Designing a minibinder against a Clostridiaceae DUF4259 protein

A single phenylalanine stood out at this site, the only aromatic residue on a mostly helical surface crowded with aspartates and glutamates. The target was a DUF4259 domain-containing protein from Clostridiaceae (the sequence may be just one domain of it), and the binder was a 66-residue minibinder. All the complexes were computer models, and the binding outcomes were predicted from them, not measured.

Target sequence: MGIWGIDIFEDDLALDIKDMFEELVESGESIESAVSIVLEDFEESLEDFDEGATVVLALCELAAEKGNITEDLKSELSRLSSNNEYWNYLREESEALYEARRGLLNKLIKRI

Starting binder: PSFEERRLLRKLRLIIRRYAKYGYSAREIREAVAEEAKKFGIELTEEEKRELEEMIEAYVAAFYAQ

Each variant carried one binder mutation and was compared with the baseline, meaning the best design up to that point. The starting binder, which could not be placed reliably on the target, was the first baseline.

1. K21→T replaced a long, positive side chain in the binder's first helix with a short, neutral one. The lysine had no contacts that could be trusted. Compared with the baseline, the mutation produced looser predicted binding. The variant had no reliable placement either, so contacts could not explain the drop, though losing a positive charge against an acidic target may have contributed.

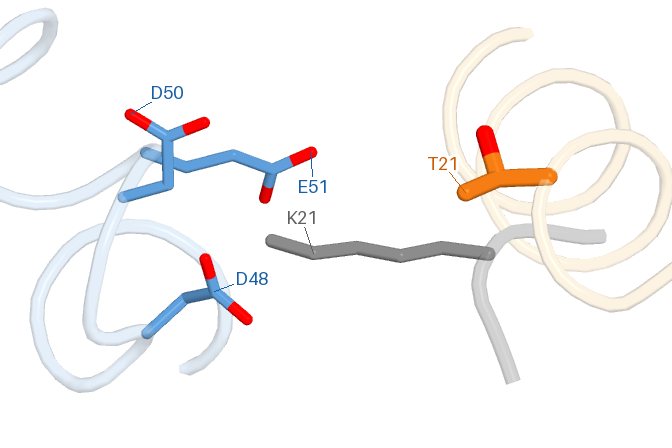
Binder K21→T near target D48, D50 and E51, with the old side chain in gray, the new one in orange and target residues in blue. Each close-up shows one of several predicted models, with close polar atoms joined by dashes; a bond that most other predictions lack is treated as absent in the text.

2. R10→K swapped one positive residue for another in helix 1, where the arginine's partners were unknown. Carrying it, the binder was predicted to bind like the baseline. The docking stayed uncertain, and the starting design was kept.

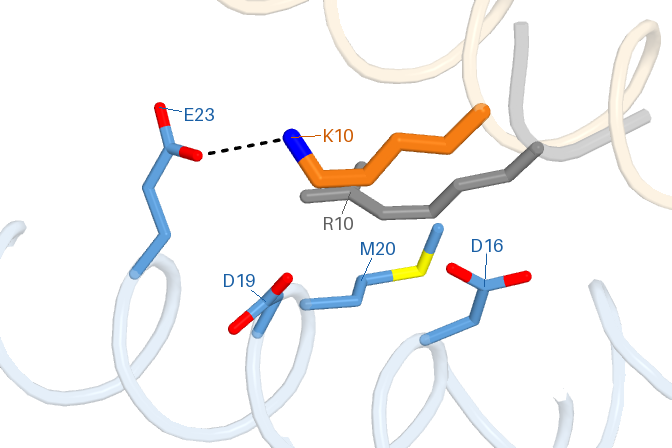
Binder R10→K beside target D16, D19, M20 and E23.

3. R10→W put a large aromatic ring in place of that same arginine. In the calculation it came out level with the baseline and was not kept. With neither design settled on the target, the tie said little about what the position preferred.

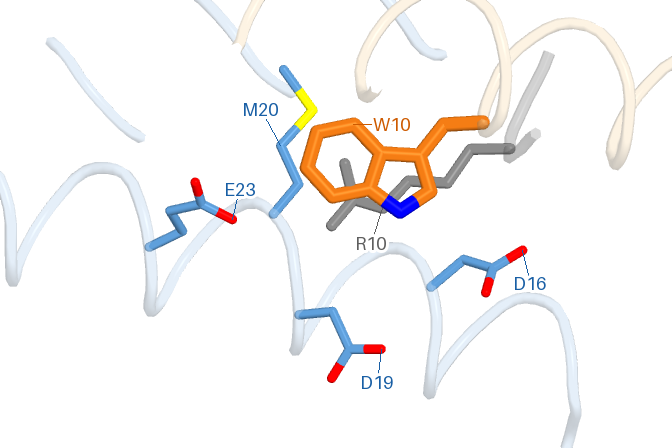
Binder R10→W with target D16, D19, M20 and E23.

4. L14→Y enlarged a helix 1 leucine that likewise had no dependable contacts. Modelled binding was looser than the baseline's. The tyrosine variant also lacked a convincing pose, leaving no structural explanation.

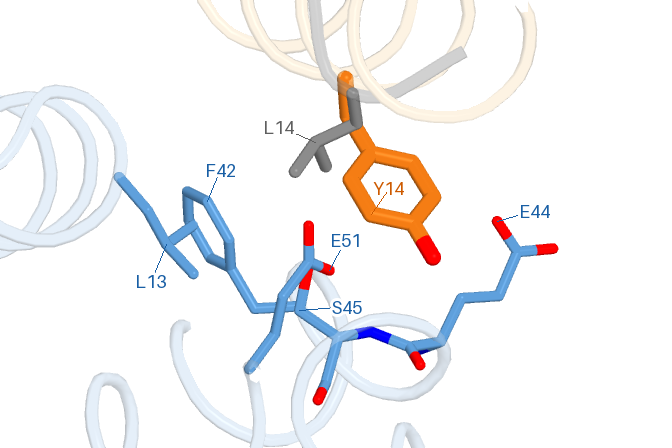
Binder L14→Y among target L13, F42, E44, S45 and E51.

5. Y59→K added a positive charge in helix 3, replacing a tyrosine with no established partner. With this mutation, the binder was predicted to bind far better, and the variant became the baseline. A well-defined complex appeared, with K59 forming a salt bridge to target D12 and helix 1 lying along the acidic surface. The new charge pair probably helped fix the binder's orientation.

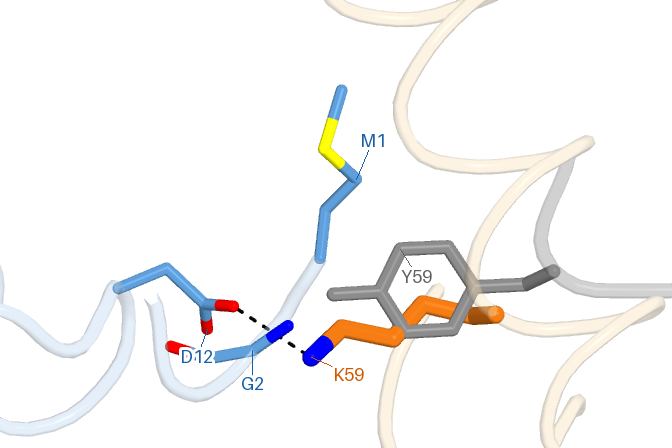
Binder Y59→K near target M1, G2 and D12.

6. R10→Q neutralized an arginine that now rested against target D16, D19 and M20 and formed salt bridges with D19 and E23. The variant came out far behind the baseline in the prediction. It no longer docked convincingly. Glutamine probably offered too little in exchange, having neither arginine's charge nor a broad surface to lay on the target.

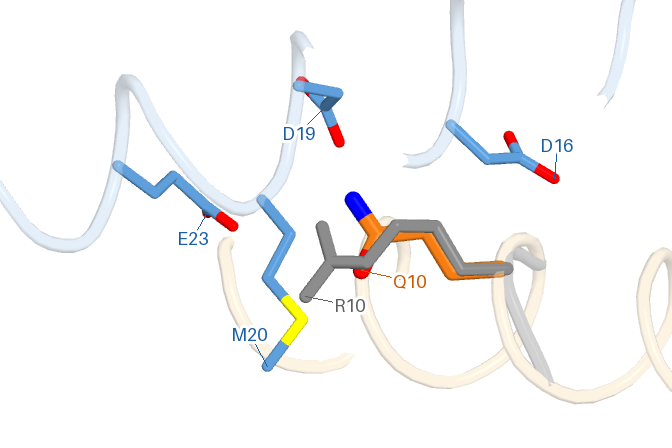
Binder R10→Q laid onto the earlier design's pose, with target D16, D19, M20 and E23.

7. L14→Q introduced a polar amide where the leucine only grazed target S45. It produced tighter predicted binding and joined Y59→K in the baseline. Q14 hydrogen-bonded to target S45 and the backbone of D41, and leaned against F42. Elsewhere, binder F3 reached target L24, R7 paired with D41 and R10 reached F42, while binder R6 lost its salt bridge to target D19 and K21 stopped packing against D48. A slim side chain able to hydrogen-bond seemed to suit this spot, and may have reseated the helix.

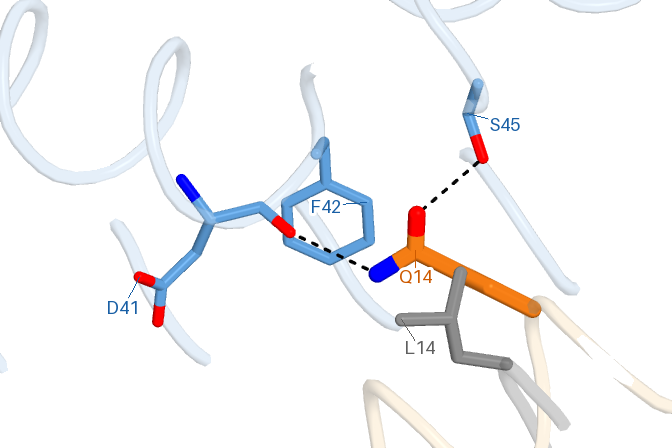
Binder L14→Q against target D41, F42 and S45.

8. Q14→W replaced that glutamine, which touched target D41, F42 and S45, with the largest side chain available. Carrying tryptophan here, the binder was expected to bind far worse than the baseline. No reliable complex remained. The ring probably crowded the spot and could not reproduce the amide's hydrogen bonds, a reading consistent with tyrosine's earlier setback.

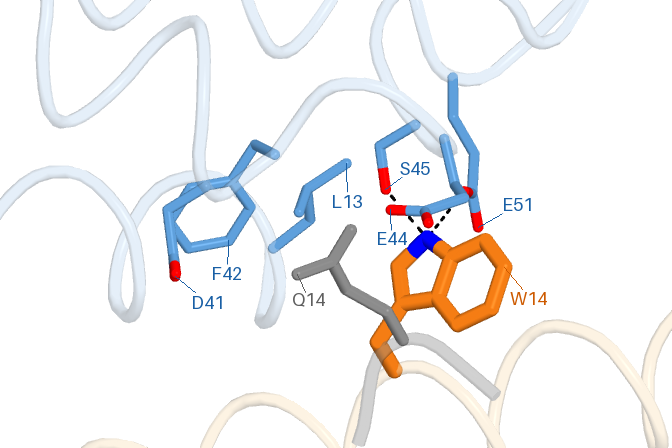
Binder Q14→W among target L13, D41, F42, E44, S45 and E51.

9. R13→N shortened and neutralized a helix 1 arginine that lay against target D16 and formed a salt bridge with it. In the model, the variant fell far behind the baseline. Its placement became uncertain, suggesting that asparagine lacked the charge, the reach or both to hold D16.

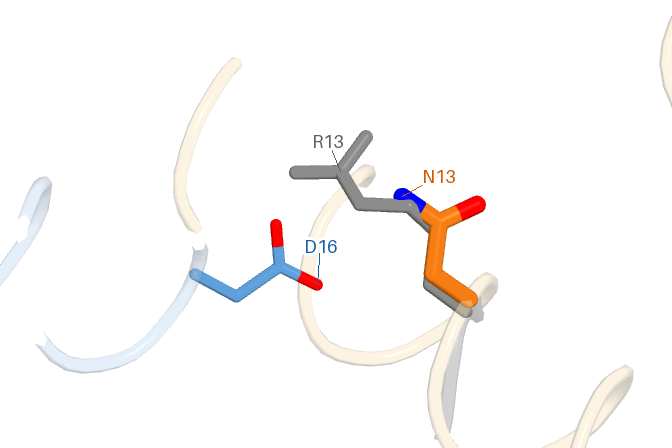
Binder R13→N next to target D16.

10. E46→P changed a helix 3 glutamate that had no persistent contact with the target. Predicted binding was essentially equivalent, and the baseline stayed as it was. The proline made no lasting contact either. Proline often disrupts helices, but this position lay away from the interface and apparently tolerated it.

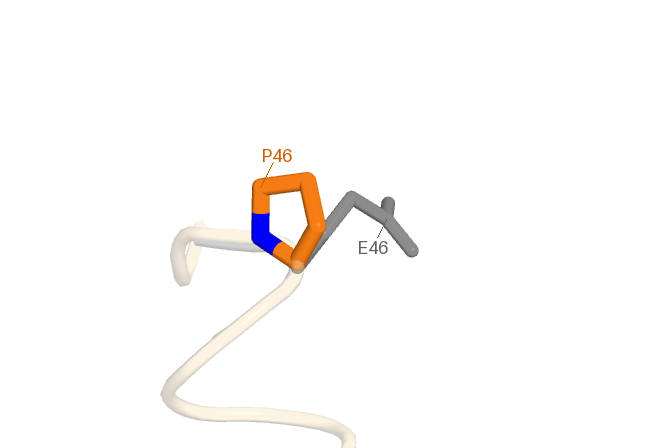
Binder E46→P, with no target residue close enough to be drawn.

11. K59→G removed the side chain that paired with target D12. With glycine there, the binder was predicted to bind far worse than the baseline. G59 made no consistent contact, binder R17 lost its own salt bridge to D12, and binder R17 and M55 came to rest against target M1. Glycine may also have loosened the helix. Still, since both tyrosine and glycine did poorly here, the lysine's benefit probably came from its charge and not merely from removing a bulky ring.

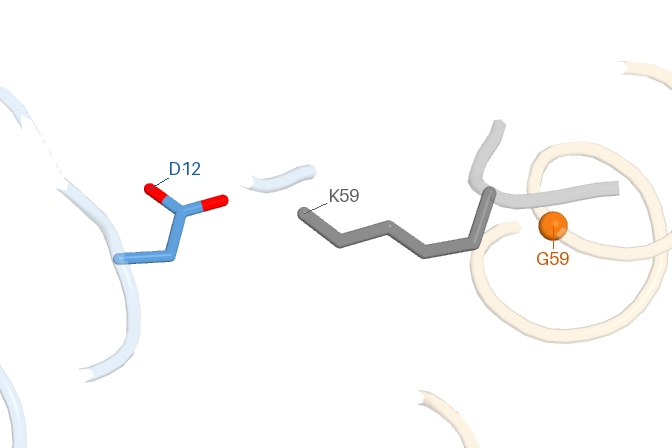
Binder K59→G near target D12.

12. R17→Y altered a busy helix 1 residue. The arginine formed salt bridges with target D12 and D16, hydrogen-bonded to the D12 backbone, and lay against D12 and L13. The variant came out far behind the baseline in predicted binding. It had no trustworthy pose, most likely because a rigid, neutral ring could not bridge the aspartates as arginine had.

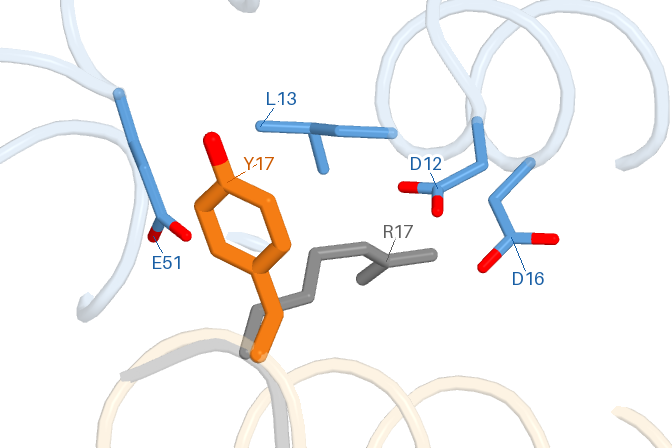
Binder R17→Y laid onto the earlier design's pose, with target D12, L13, D16 and E51.

13. F3→W enlarged the aromatic residue near the start of helix 1, which sat against target E23 and L24. Computed binding was about the same as the baseline's, so phenylalanine stayed. W3 kept those partners and also reached target M20. Either ring seemed to cover this patch adequately, and the extra contact brought no clear gain.

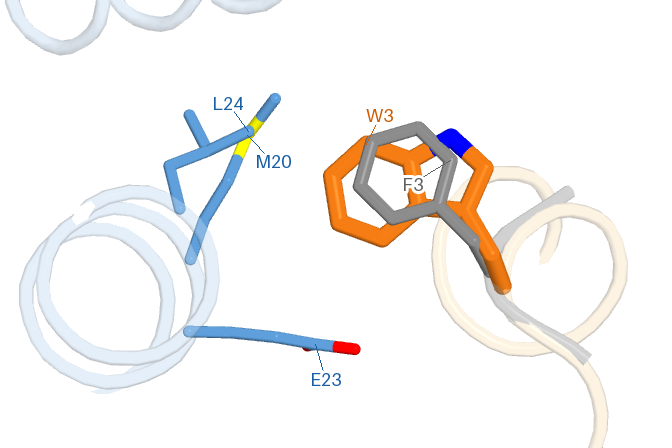
Binder F3→W against target M20, E23 and L24.

14. R6→Y replaced the helix 1 arginine that formed a salt bridge with target E23. Carrying it, the binder was predicted to bind worse than the baseline. Y6 found no stable partner, and the contacts from binder F3, R7 and R10 to target L24, D41 and F42, respectively, disappeared. Binder K21 and M55 picked up target E51 and D12, apparently without compensating. The R6 salt bridge probably helped hold down this end of the helix.

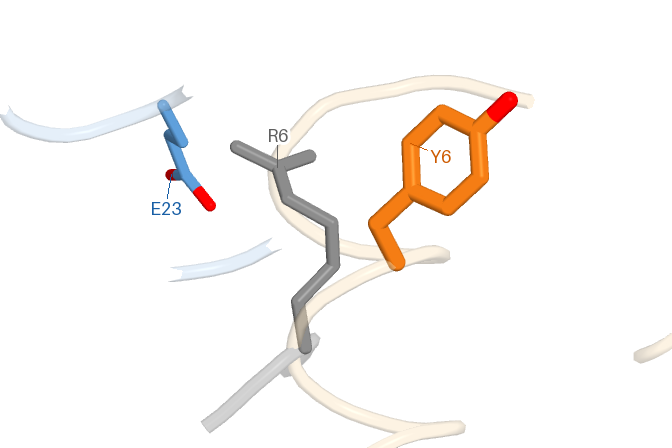
Binder R6→Y next to target E23.

15. R10→W was tried again, this time on the baseline containing Y59→K and L14→Q. Here the arginine formed salt bridges with target D19 and E23 and touched M20 and F42. The variant came out ahead in the prediction and became the baseline. W10 spread across target D16, D19, M20 and F42, while binder K11 traded a hydrogen bond to the target D41 backbone for a salt bridge with E44. Covering nonpolar M20 and F42 with a broad ring apparently outweighed the lost charge. The same mutation had made no clear difference in variant 3, perhaps because that binder had no settled pose in which to use it.

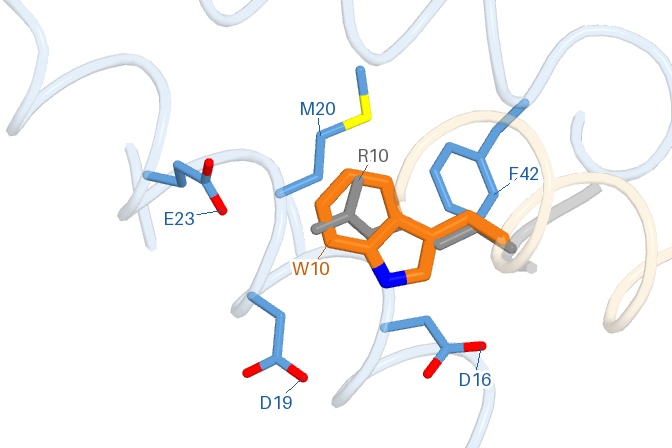
Binder R10→W against target D16, D19, M20, E23 and F42.

16. R13→Q substituted a fairly long, neutral side chain for the arginine that lay on target D16 and paired with its charge. It produced much looser predicted binding than the baseline. As with asparagine, the docking became unreliable. A longer amide did not help, which pointed to the positive charge as the likely requirement.

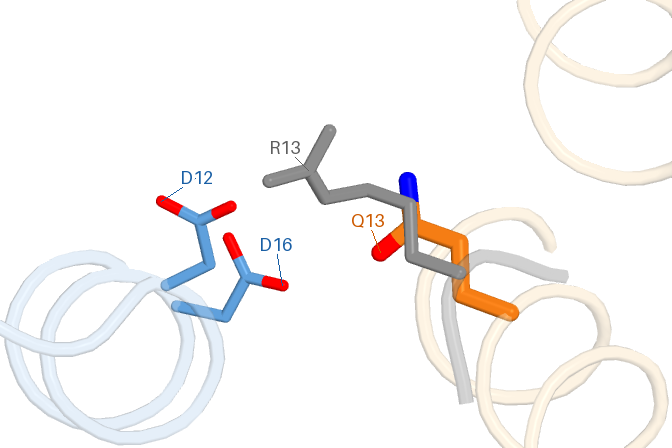
Binder R13→Q near target D12 and D16.

17. W10→H shrank the ring that covered target D16, D19, M20 and F42. With histidine, the binder was expected to bind worse than the baseline. H10 touched the same residues and added a hydrogen bond to D19, and binder F3 reached target M20. The added contacts did not account for the decline. Presumably the smaller, more polar ring buried M20 and F42 less effectively.

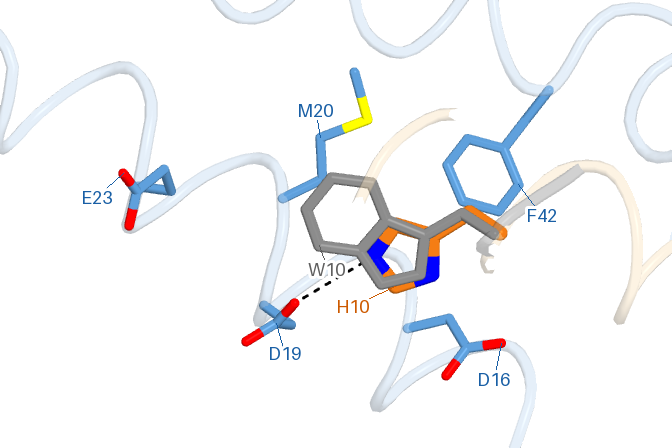
Binder W10→H against target D16, D19, M20, E23 and F42.

18. F3→R put a positive charge in place of the ring resting on target E23 and L24. In the model, it came out far behind the baseline. R3 only brushed target L24 and E29 and formed no salt bridge. Since tryptophan had been tolerated, this position seemed to need nonpolar packing despite the acidic residues nearby.

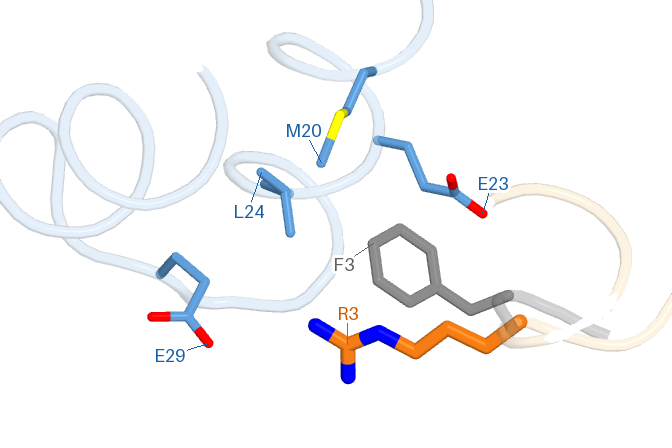
Binder F3→R near target M20, E23, L24 and E29.

The best design overall was variant 15, carrying R10→W, L14→Q and Y59→K. It had a confidently modelled interface and was predicted to bind far better than the start.

Final binder: PSFEERRLLWKLRQIIRRYAKYGYSAREIREAVAEEAKKFGIELTEEEKRELEEMIEAKVAAFYAQ

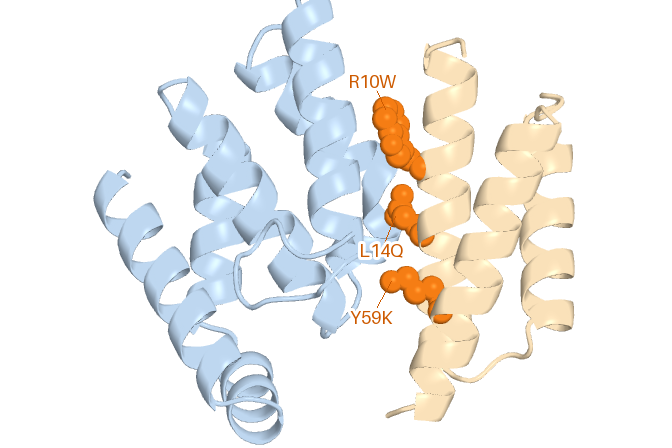
The whole final complex, with the target in pale blue, the binder in pale orange and the side chains that differ from the start as orange spheres.

For this target, the predictions favored one helix carrying most of the interface, with positive side chains aimed at the acidic residues and help from a lysine in helix 3. Binder R13, R17 and K59 held target D12 and D16, and every neutral replacement tried for them was heavily penalized. Binder R6 paired with target E23 and mattered too, though less. Salt bridges from binder R7 to target D41, K11 and R18 to E44, and K21 to D48, plus a hydrogen bond from Y22 to D48, completed the polar contacts but were not tested by mutation in the docked complex.

Between the charges, the models favored tryptophan at binder position 10 over target M20 and F42, phenylalanine or tryptophan at position 3 against target L24, and glutamine at position 14 to hydrogen-bond with target S45 and the D41 backbone. They argued against bulky aromatics at 14, smaller polar residues at 10, and assuming that arginine would help anywhere on an acidic target, particularly at position 3, where it displaced a useful ring.